The target was a pentatricopeptide repeat-containing protein from Mesangiospermae.

Target sequence: MHIKDEVSWTALVSGYAQFGKANQTIDLFERMLDNDLKPDGVTFIGVLSAYSRAGLVEKGLKYFQSMIKEHVIVLIHDHFTCMIDLLSCAGRLQEAKEFIGRMPFST

Starting minibinder sequence: PSIEELKRQARFLRRLIIAVARIFSRYLKRNPNPSKEDVEIMKEIHQILMDRYNEVLKEIKKKEQ

Folding the sequences together gives this model.
């Protein structure tokens, strides 16, 4: 399958994420990046959720930081809950608490 | 901050409190004998969020007077 635009890639990634296909979501996302396509905030929600469900905590953290630094995505409720879930899944509850303490609640 | 911004913050915090409760419920199902430290951290997280939510609600009430 040769997908050439961001809309088509986003639809596939979000579709697999919606159906709980964590490994396929991750594979498509990493291929999206390899094709120099720019994921949006909705795509990252599905992707962070997939990394959490797969137990791939360090990759999830890496891409969360990439979302802010590289893609300049405005964080919404679901991004924060995905991050808290990822850290909690890893048993890193103190880090989840520290993350919550630094969260911006204006805007 | 405007009253509309404060209302958005209140909605955000309420939803976050609910989401975190669901996350911790799932954690406890997978870890039925959590350490005392883990339980205390979960309580602290809940309290941090509740305190912030109540602060926003108080600010809304002040602006509506």
């Amino acid at each position: 399958m040769h997908i050439k635009d961001e809309v088509s890639w986003t639809a596939l990634v979000s579709g697999y994420a919606q159906f709980g296909k964590a490994n396929q979501t991750i594979d498509l996302f990493e291929r999206m990046l390899d094709n120099d396509l720019k994921p949006d905030g909705v795509t990252f929600i599905g992707v962070l959720s997939a990394y959490s469900r797969a137990g791939l905590v360090e990759k999830g953290l890496k891409y969360f930081q990439s979302m802010i630094k590289e893609h300049v995505i405005v964080l919404i409720h679901d991004h924060f809950t995905c991050m808290i879930d990822l850290l909690s899944c890893a048993g890193r509850l103190q880090e989840a608490k520290e993350f919550i303490g630094r969260m911006p609640f204006s805007t | 901050p405007s009253i509309e911004e404060l209302k958005r913050q209140a909605r955000f915090l309420r939803r976050l409190i609910i989401a975190v409760a669901r996350i911790f419920s799932r954690y406890l199902k997978r870890n039925p004998n959590p350490s005392k430290e883990d339980v205390e951290i979960m309580k602290e997280i809940h309290q941090i969020l509740m305190d912030r939510y109540n602060e926003v609600l108080k600010e809304i009430k002040k602006k509506e007077q």

All structures and effects on binding described here came from computation, and none was measured.

The first mutant, L16→Y, was predicted to bind more weakly than the starting design. In the parent, L16 on the binder's first helix packed against the target's M103 and made a backbone hydrogen bond to its H77. The tyrosine touched both residues and also reached the target's T81, but the hydrogen bond disappeared, and the binder's A19 lost its own contact with T81. The ring may have been too bulky for this site, displacing a neighbor as it made room for itself. The starting design remained the parent.

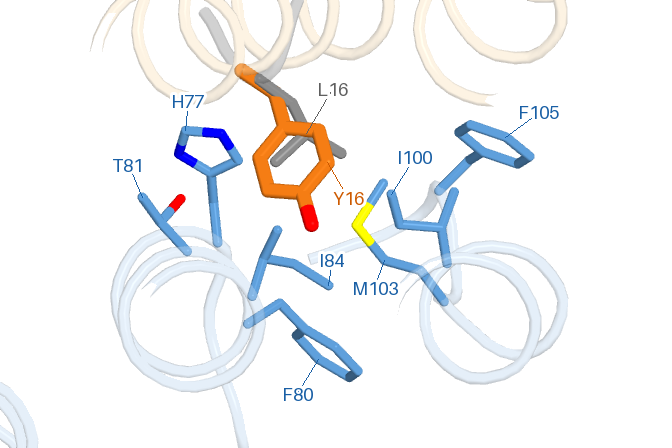
L16→Y is shown among target residues including H77, T81 and M103, with the old side chain in gray, the new one in orange and the target's residues in blue. In every panel, a dashed line is a polar contact in that particular model; the discussion ignores those that don't recur across predictions.

With I23→W, predicted affinity was far lower. The parent's I23, further along the first helix, lay against I84 and D85 on a target helix. The mutant could not be placed on the target with confidence, so no contacts could be assigned to the tryptophan. A plausible explanation was that an indole ring could not fit where two helices met closely.

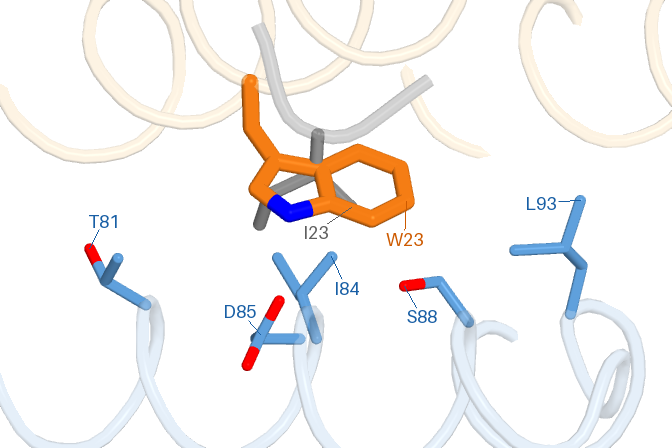
I23→W is shown beside the target's T81, I84, D85, S88 and L93.

The triple mutant L16→I/Y27→F/I48→V scored above the parent. Isoleucine at binder position 16 packed on the target's H77 and M103, without the earlier backbone hydrogen bond. Near the end of the first helix, F27 kept the tyrosine's contact with the target's L93 but not that with S88. On the second helix, I48 had rested on the target's K97, whereas the shorter valine had no consistent partner. The binder's F12 also lost touch with the target's M103. These losses did not explain the improvement, and no single mutation could be credited with it. All three were carried forward in the new parent.

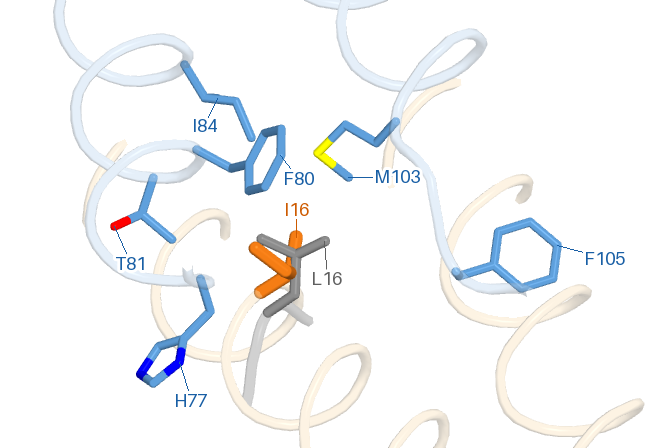
L16→I is shown with the target's H77, F80, T81, I84, M103 and F105.

R30→Y left predicted affinity about the same. The arginine, at the end of the binder's first helix, had donated a hydrogen bond to the backbone of the target's C89, while the tyrosine made no lasting contact with the target. A bond made by a flexible side chain at the edge of an interface competes with water, which may be why this one could be spared. The mutation was not kept.

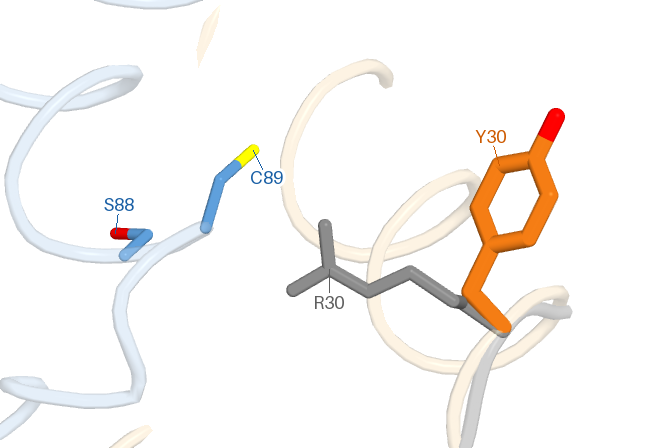
R30→Y is shown near the target's S88 and C89.

I23→V was predicted to weaken binding sharply. Valine retained the contact with the target's D85 but no longer reached I84. Since valine branches like isoleucine and is only one carbon smaller, the missing nonpolar contact was the likely cause. Together with the tryptophan result, this suggested that binder position 23 needed a close fit, with enough length to reach I84 and little additional bulk. The parent kept its isoleucine.

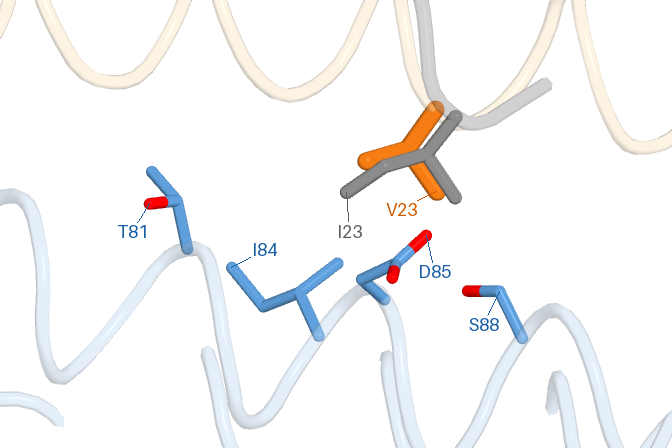
I23→V is shown against the target's T81, I84, D85 and S88.

The mutant I41→L scored about level with the parent. From the binder's second helix, I41 had packed on the target's L93, Q94 and K97. Leucine kept L93 and Q94 but lost K97, and the binder's F27 slipped away from L93. This patch apparently tolerated some rearrangement when the side chain remained aliphatic and of the same size. The parent was unchanged.

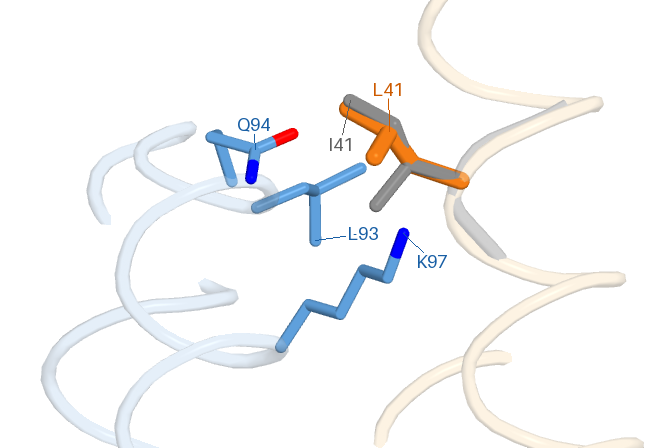
I41→L is shown with the target's L93, Q94 and K97.

Q9→N made little difference to predicted binding. In the parent, Q9 near the start of the binder's first helix both packed on F105, in the target's C-terminal loop, and formed a hydrogen bond to its backbone. The shorter asparagine preserved the packing alone. As at binder position 30, a peripheral hydrogen bond seemed to contribute little, and the mutation was set aside.

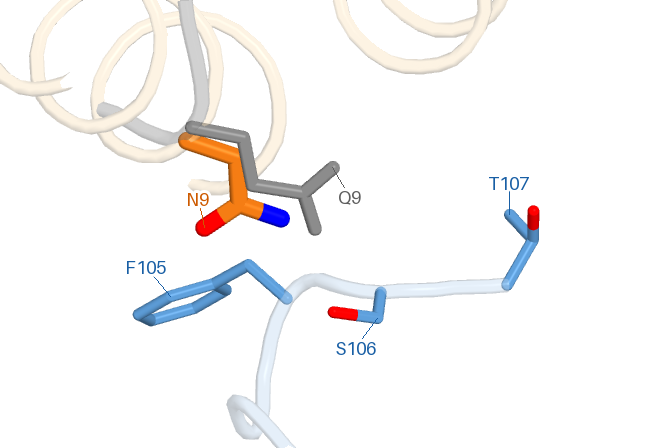
Q9→N is shown next to the target's F105, S106 and T107.

The reversion F27→Y was predicted to bind about as tightly as the parent. Both rings packed on the target's L93, and restoring the hydroxyl did not restore the starting design's contact with S88. The ring therefore seemed to be the useful part of this side chain. The result also suggested that the earlier triple mutant owed its advantage mainly to position 16, position 48 or their combination. Phenylalanine stayed in the parent.

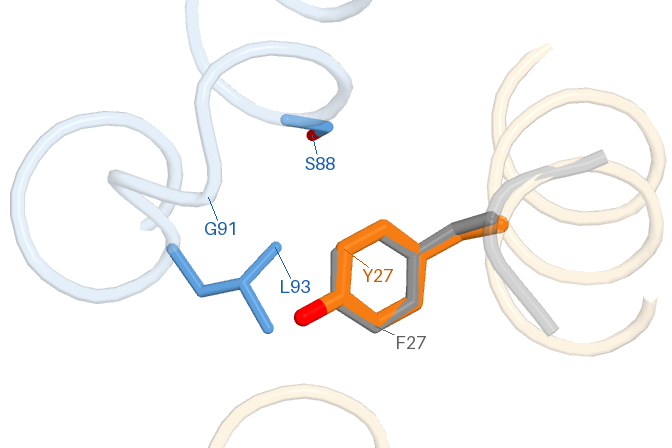
F27→Y is shown with the target's S88, G91 and L93.

Q9→H/A19→Y/R30→M scored far below the parent. The histidine kept the glutamine's packing and backbone hydrogen bond with the target's F105 and added a contact with S106. Tyrosine at binder position 19 touched the target's H77 as well as T81, the alanine's partner, and methionine gave up the arginine's hydrogen bond to the target's C89. That bond had already been lost without a predicted penalty in R30→Y, so suspicion fell on the large ring replacing a small residue in the middle of the first helix. A19→Y was not tested alone, however, and its role remained an inference. All three mutations were discarded.

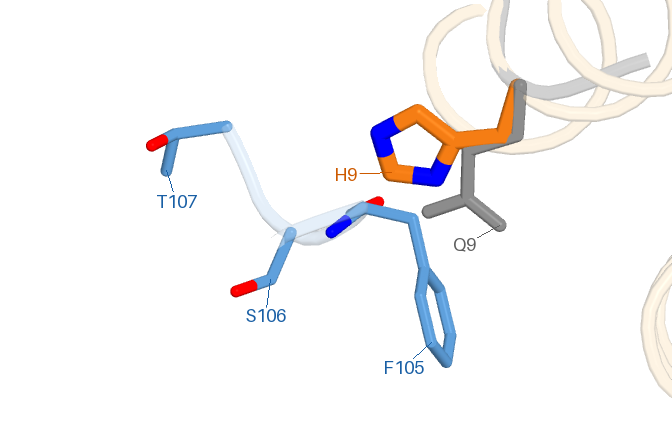
Q9→H is shown beside the target's F105, S106 and T107.

Predicted affinity was much lower for D38→E/I41→F/E44→Y, which altered the binder's second helix. In the parent, D38 touched the target's L93, I41 lay across L93, Q94 and K97, and E44 packed on K97 and formed a salt bridge with it. No reliable bound arrangement emerged for the mutant. Aromatic rings on successive helical turns may have crowded the surface around K97, and the charge pairing was necessarily removed, but these effects could not be separated. The parent was retained.

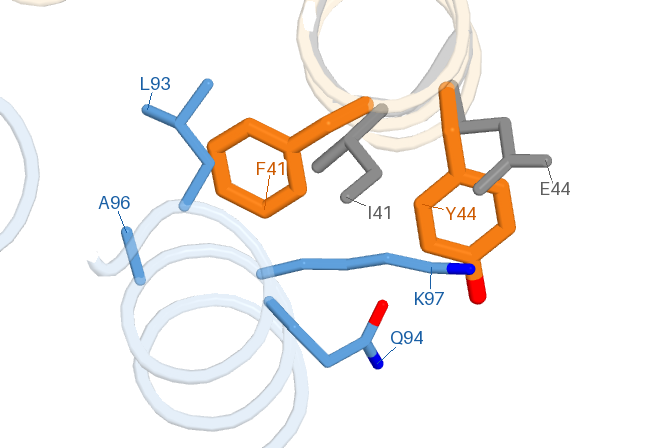
I41→F and E44→Y are shown laid onto the parent's pose, with the target's L93, Q94, A96 and K97.

F12→Y/I16→L/L49→V was also predicted to bind far more weakly. The parent's F12, on the first helix, packed on the target's H77, F80 and F105. Tyrosine kept H77 and F105, exchanged F80 for M103, and formed hydrogen bonds to T81 and the backbone of H77. Leucine at binder position 16 lost the isoleucine's packing on H77 and M103 and only grazed the target's T81, I84 and F105, while the binder's V20 came away from I84. On the second helix, V49 touched the target's I100 as L49 had. The new hydrogen bonds apparently could not make up for looser nonpolar packing along the first helix, although the responsible mutation was not identified. None was kept.

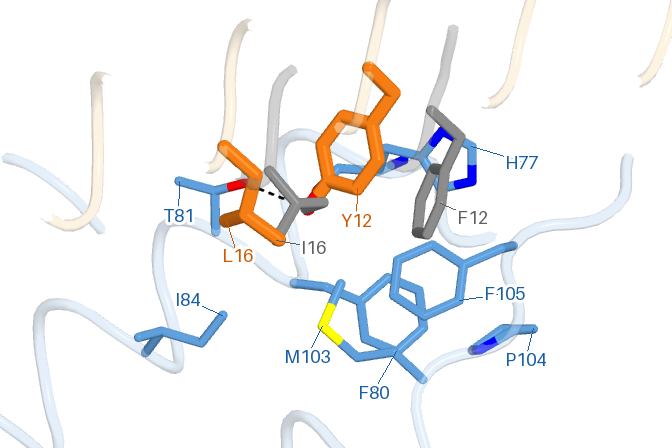
F12→Y and I16→L are shown among target residues including H77, F80, T81, M103 and F105.

For E44→L, predicted affinity was essentially unchanged. Leucine still packed on the target's K97, whose side chain has a long nonpolar stem, but could not form the glutamate's salt bridge. Either the charge pair was worth little or the leucine's packing compensated for it. This made loss of the salt bridge an unlikely sole explanation for the low predicted affinity of D38→E/I41→F/E44→Y. The parent kept E44.

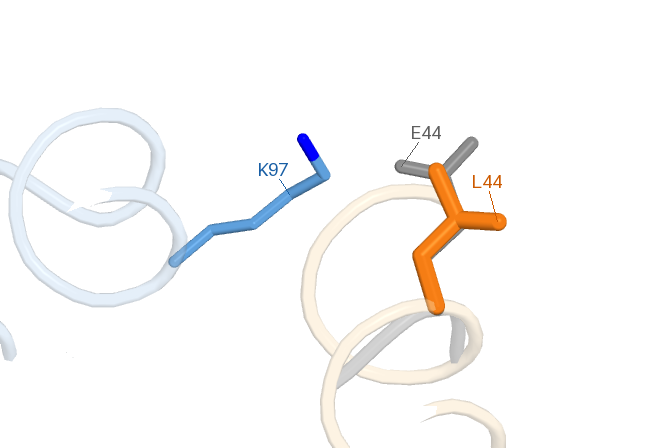
E44→L is shown with the target's K97.

F12→I was predicted to weaken binding. Isoleucine remained on the target's H77 but lost F80 and F105, and the binder's Q9 also lost its packing on F105. New contacts appeared between the binder's I16 and the target's T81, and between the binder's I45 and the target's A96, evidently without making up the difference. Position 12 seemed to need the breadth of a phenyl ring to span the target's helix and its C-terminal loop, which hydrophobicity alone did not provide. The mutation was rejected.

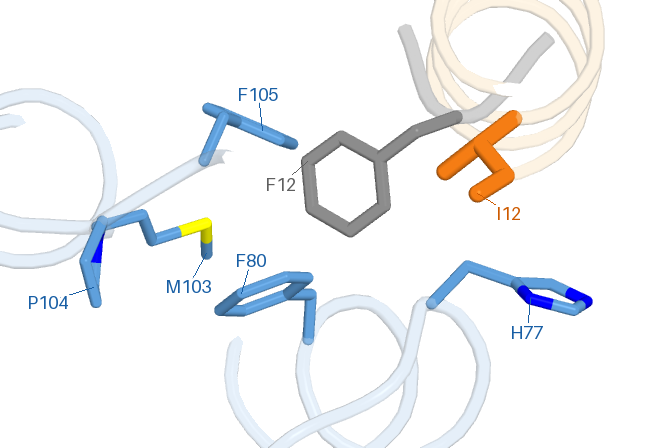
F12→I is shown with the target's H77, F80, M103, P104 and F105.

The conservative mutant E44→D scored much the same as the parent. Although shorter than glutamate, aspartate preserved both the packing and the salt bridge with the target's K97. Binder position 44 had thus accepted a change in length as well as the removal of its charge, and the parent again stayed as it was.

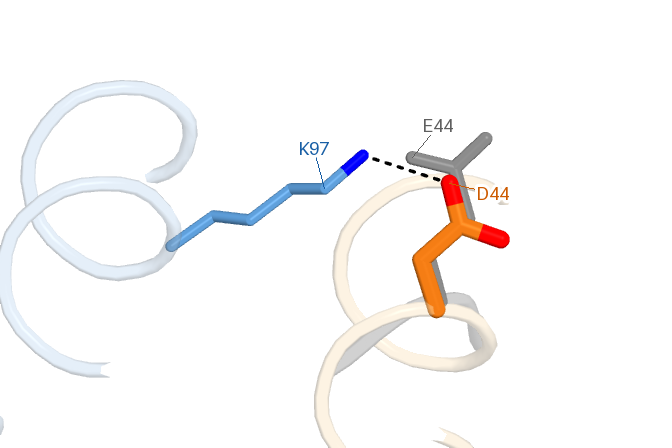
E44→D is shown beside the target's K97.

I16→M/I23→L/I41→F was predicted to weaken binding greatly. In the parent, these isoleucines covered separate parts of the target, with I16 on H77 and M103, I23 on I84 and D85, and I41 on L93, Q94 and K97. The mutant's position on the target was too uncertain for new contacts to be described. Position 23 had already proved sensitive, and I41→F had appeared in another mutant with no dependable placement, so either was a reasonable suspect, though the methionine could also have contributed. The combination was dropped.

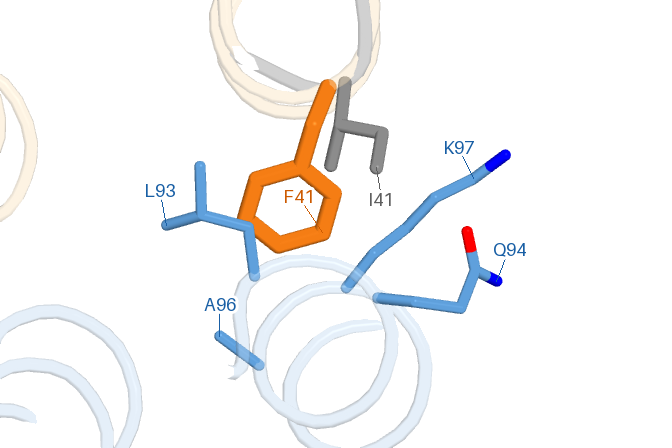
I41→F is shown superimposed on the parent's pose, with the target's L93, Q94, A96 and K97.

E5→D had no appreciable effect on predicted binding. Near the binder's N-terminus, E5 only brushed the target's S106 and T107, and the shorter aspartate made no persistent contact. The binder's F12 regained its contact with the target's M103, but no predicted benefit followed. Position 5 appeared to lie at the very margin of the interface, and the mutation was not adopted.

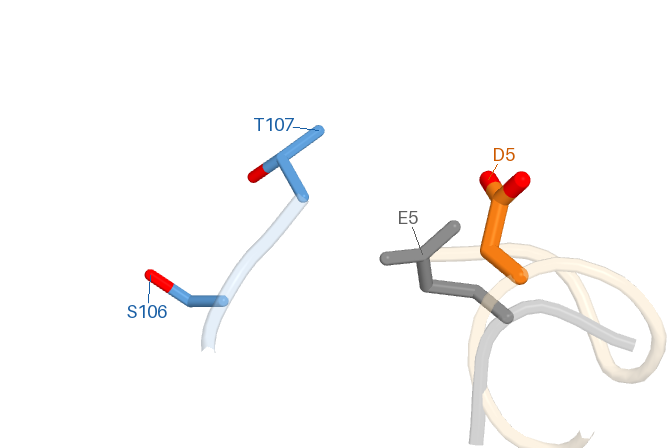
E5→D is shown near the target's S106 and T107.

On its own, I16→M scored below the parent. Methionine kept the isoleucine's contacts with the target's H77 and M103 and added T81, so no lost contact accounted for the result. A long, flexible side chain may have cost more to hold in place than a compact, branched one. As with tyrosine at this position, reaching further across the target brought no predicted advantage. The drop was smaller than for I16→M/I23→L/I41→F, implying that the other mutations had added to that loss. I16 was retained.

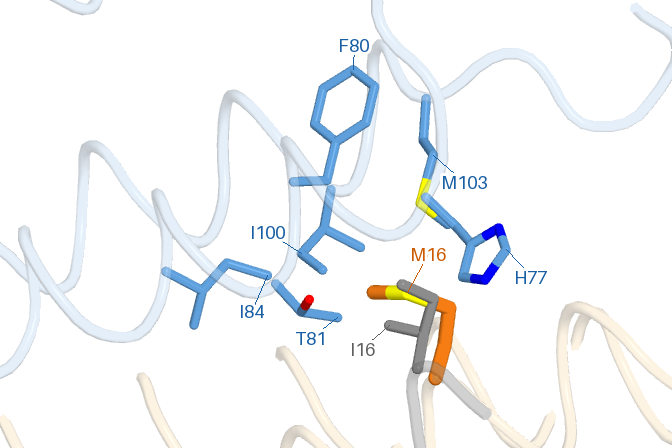
I16→M is shown among the target's H77, F80, T81, I84, I100 and M103.

L13→W was predicted to bind more tightly than the parent. In that parent, L13 on the first helix made no stable contact with the target, whereas tryptophan packed on M103 and F105 in the target's C-terminal loop. The neighboring binder residue F12 also recovered its contact with M103. On the binder's second helix, L49 lost the target's I100 and R52 lost F105. The broad indole ring probably covered this nonpolar loop well enough to outweigh those losses, using space that leucine had left unfilled. The mutation was kept.

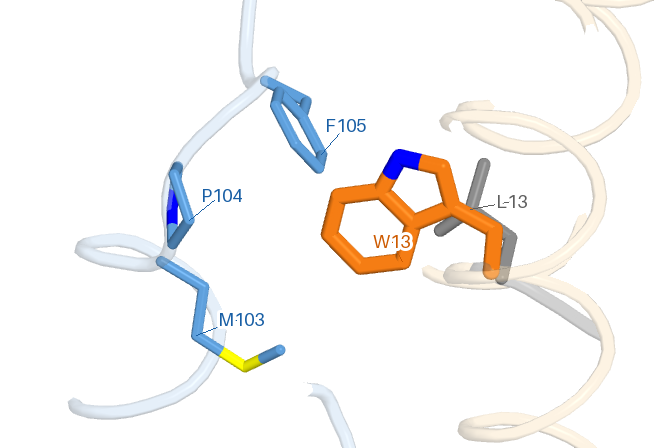
L13→W is shown against the target's M103, P104 and F105.

The best design overall therefore carried L13→W/L16→I/Y27→F/I48→V. It was predicted to bind far more tightly than the starting design, and its interface was modelled with confidence.

Final sequence: PSIEELKRQARFWRRIIIAVARIFSRFLKRNPNPSKEDVEIMKEIHQVLMDRYNEVLKEIKKKEQ

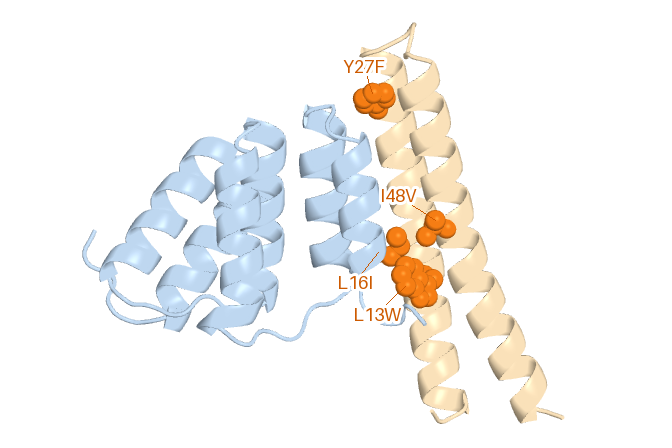
The whole final complex is shown with the target in pale blue, the binder in pale orange and the side chains that differ from the start as orange spheres.

For this target, the predictions favored a binder whose first helix presented a closely fitted nonpolar face. Large aromatic residues suited the end facing the target's M103 and F105, with tryptophan at binder position 13 and phenylalanine at 12, which also reached the target's H77 and F80. The middle of the helix favored compact side chains: isoleucine at 16 against H77 and M103, and isoleucine at 23 against I84 and D85. Between them, the binder's A19 and V20 rested on the target's T81 and I84. Either phenylalanine or tyrosine served at binder position 27, and either isoleucine or leucine at 41, around the target's L93.

The best design also kept the binder's I45 against the target's K97 and I100, a salt bridge from its R26 to the target's D85, and a hydrogen bond from its R52 to the backbone of I100, though these positions were never varied. The polar positions 5, 9, 30 and 44 accepted single mutations with little predicted effect. The predictions argued most clearly against shrinking or greatly enlarging binder residue 23, placing tyrosine or methionine at 16, and replacing the ring at 12 with isoleucine. Aromatic residues at 19 and 41 also looked unfavorable, although that evidence came only from combined mutations.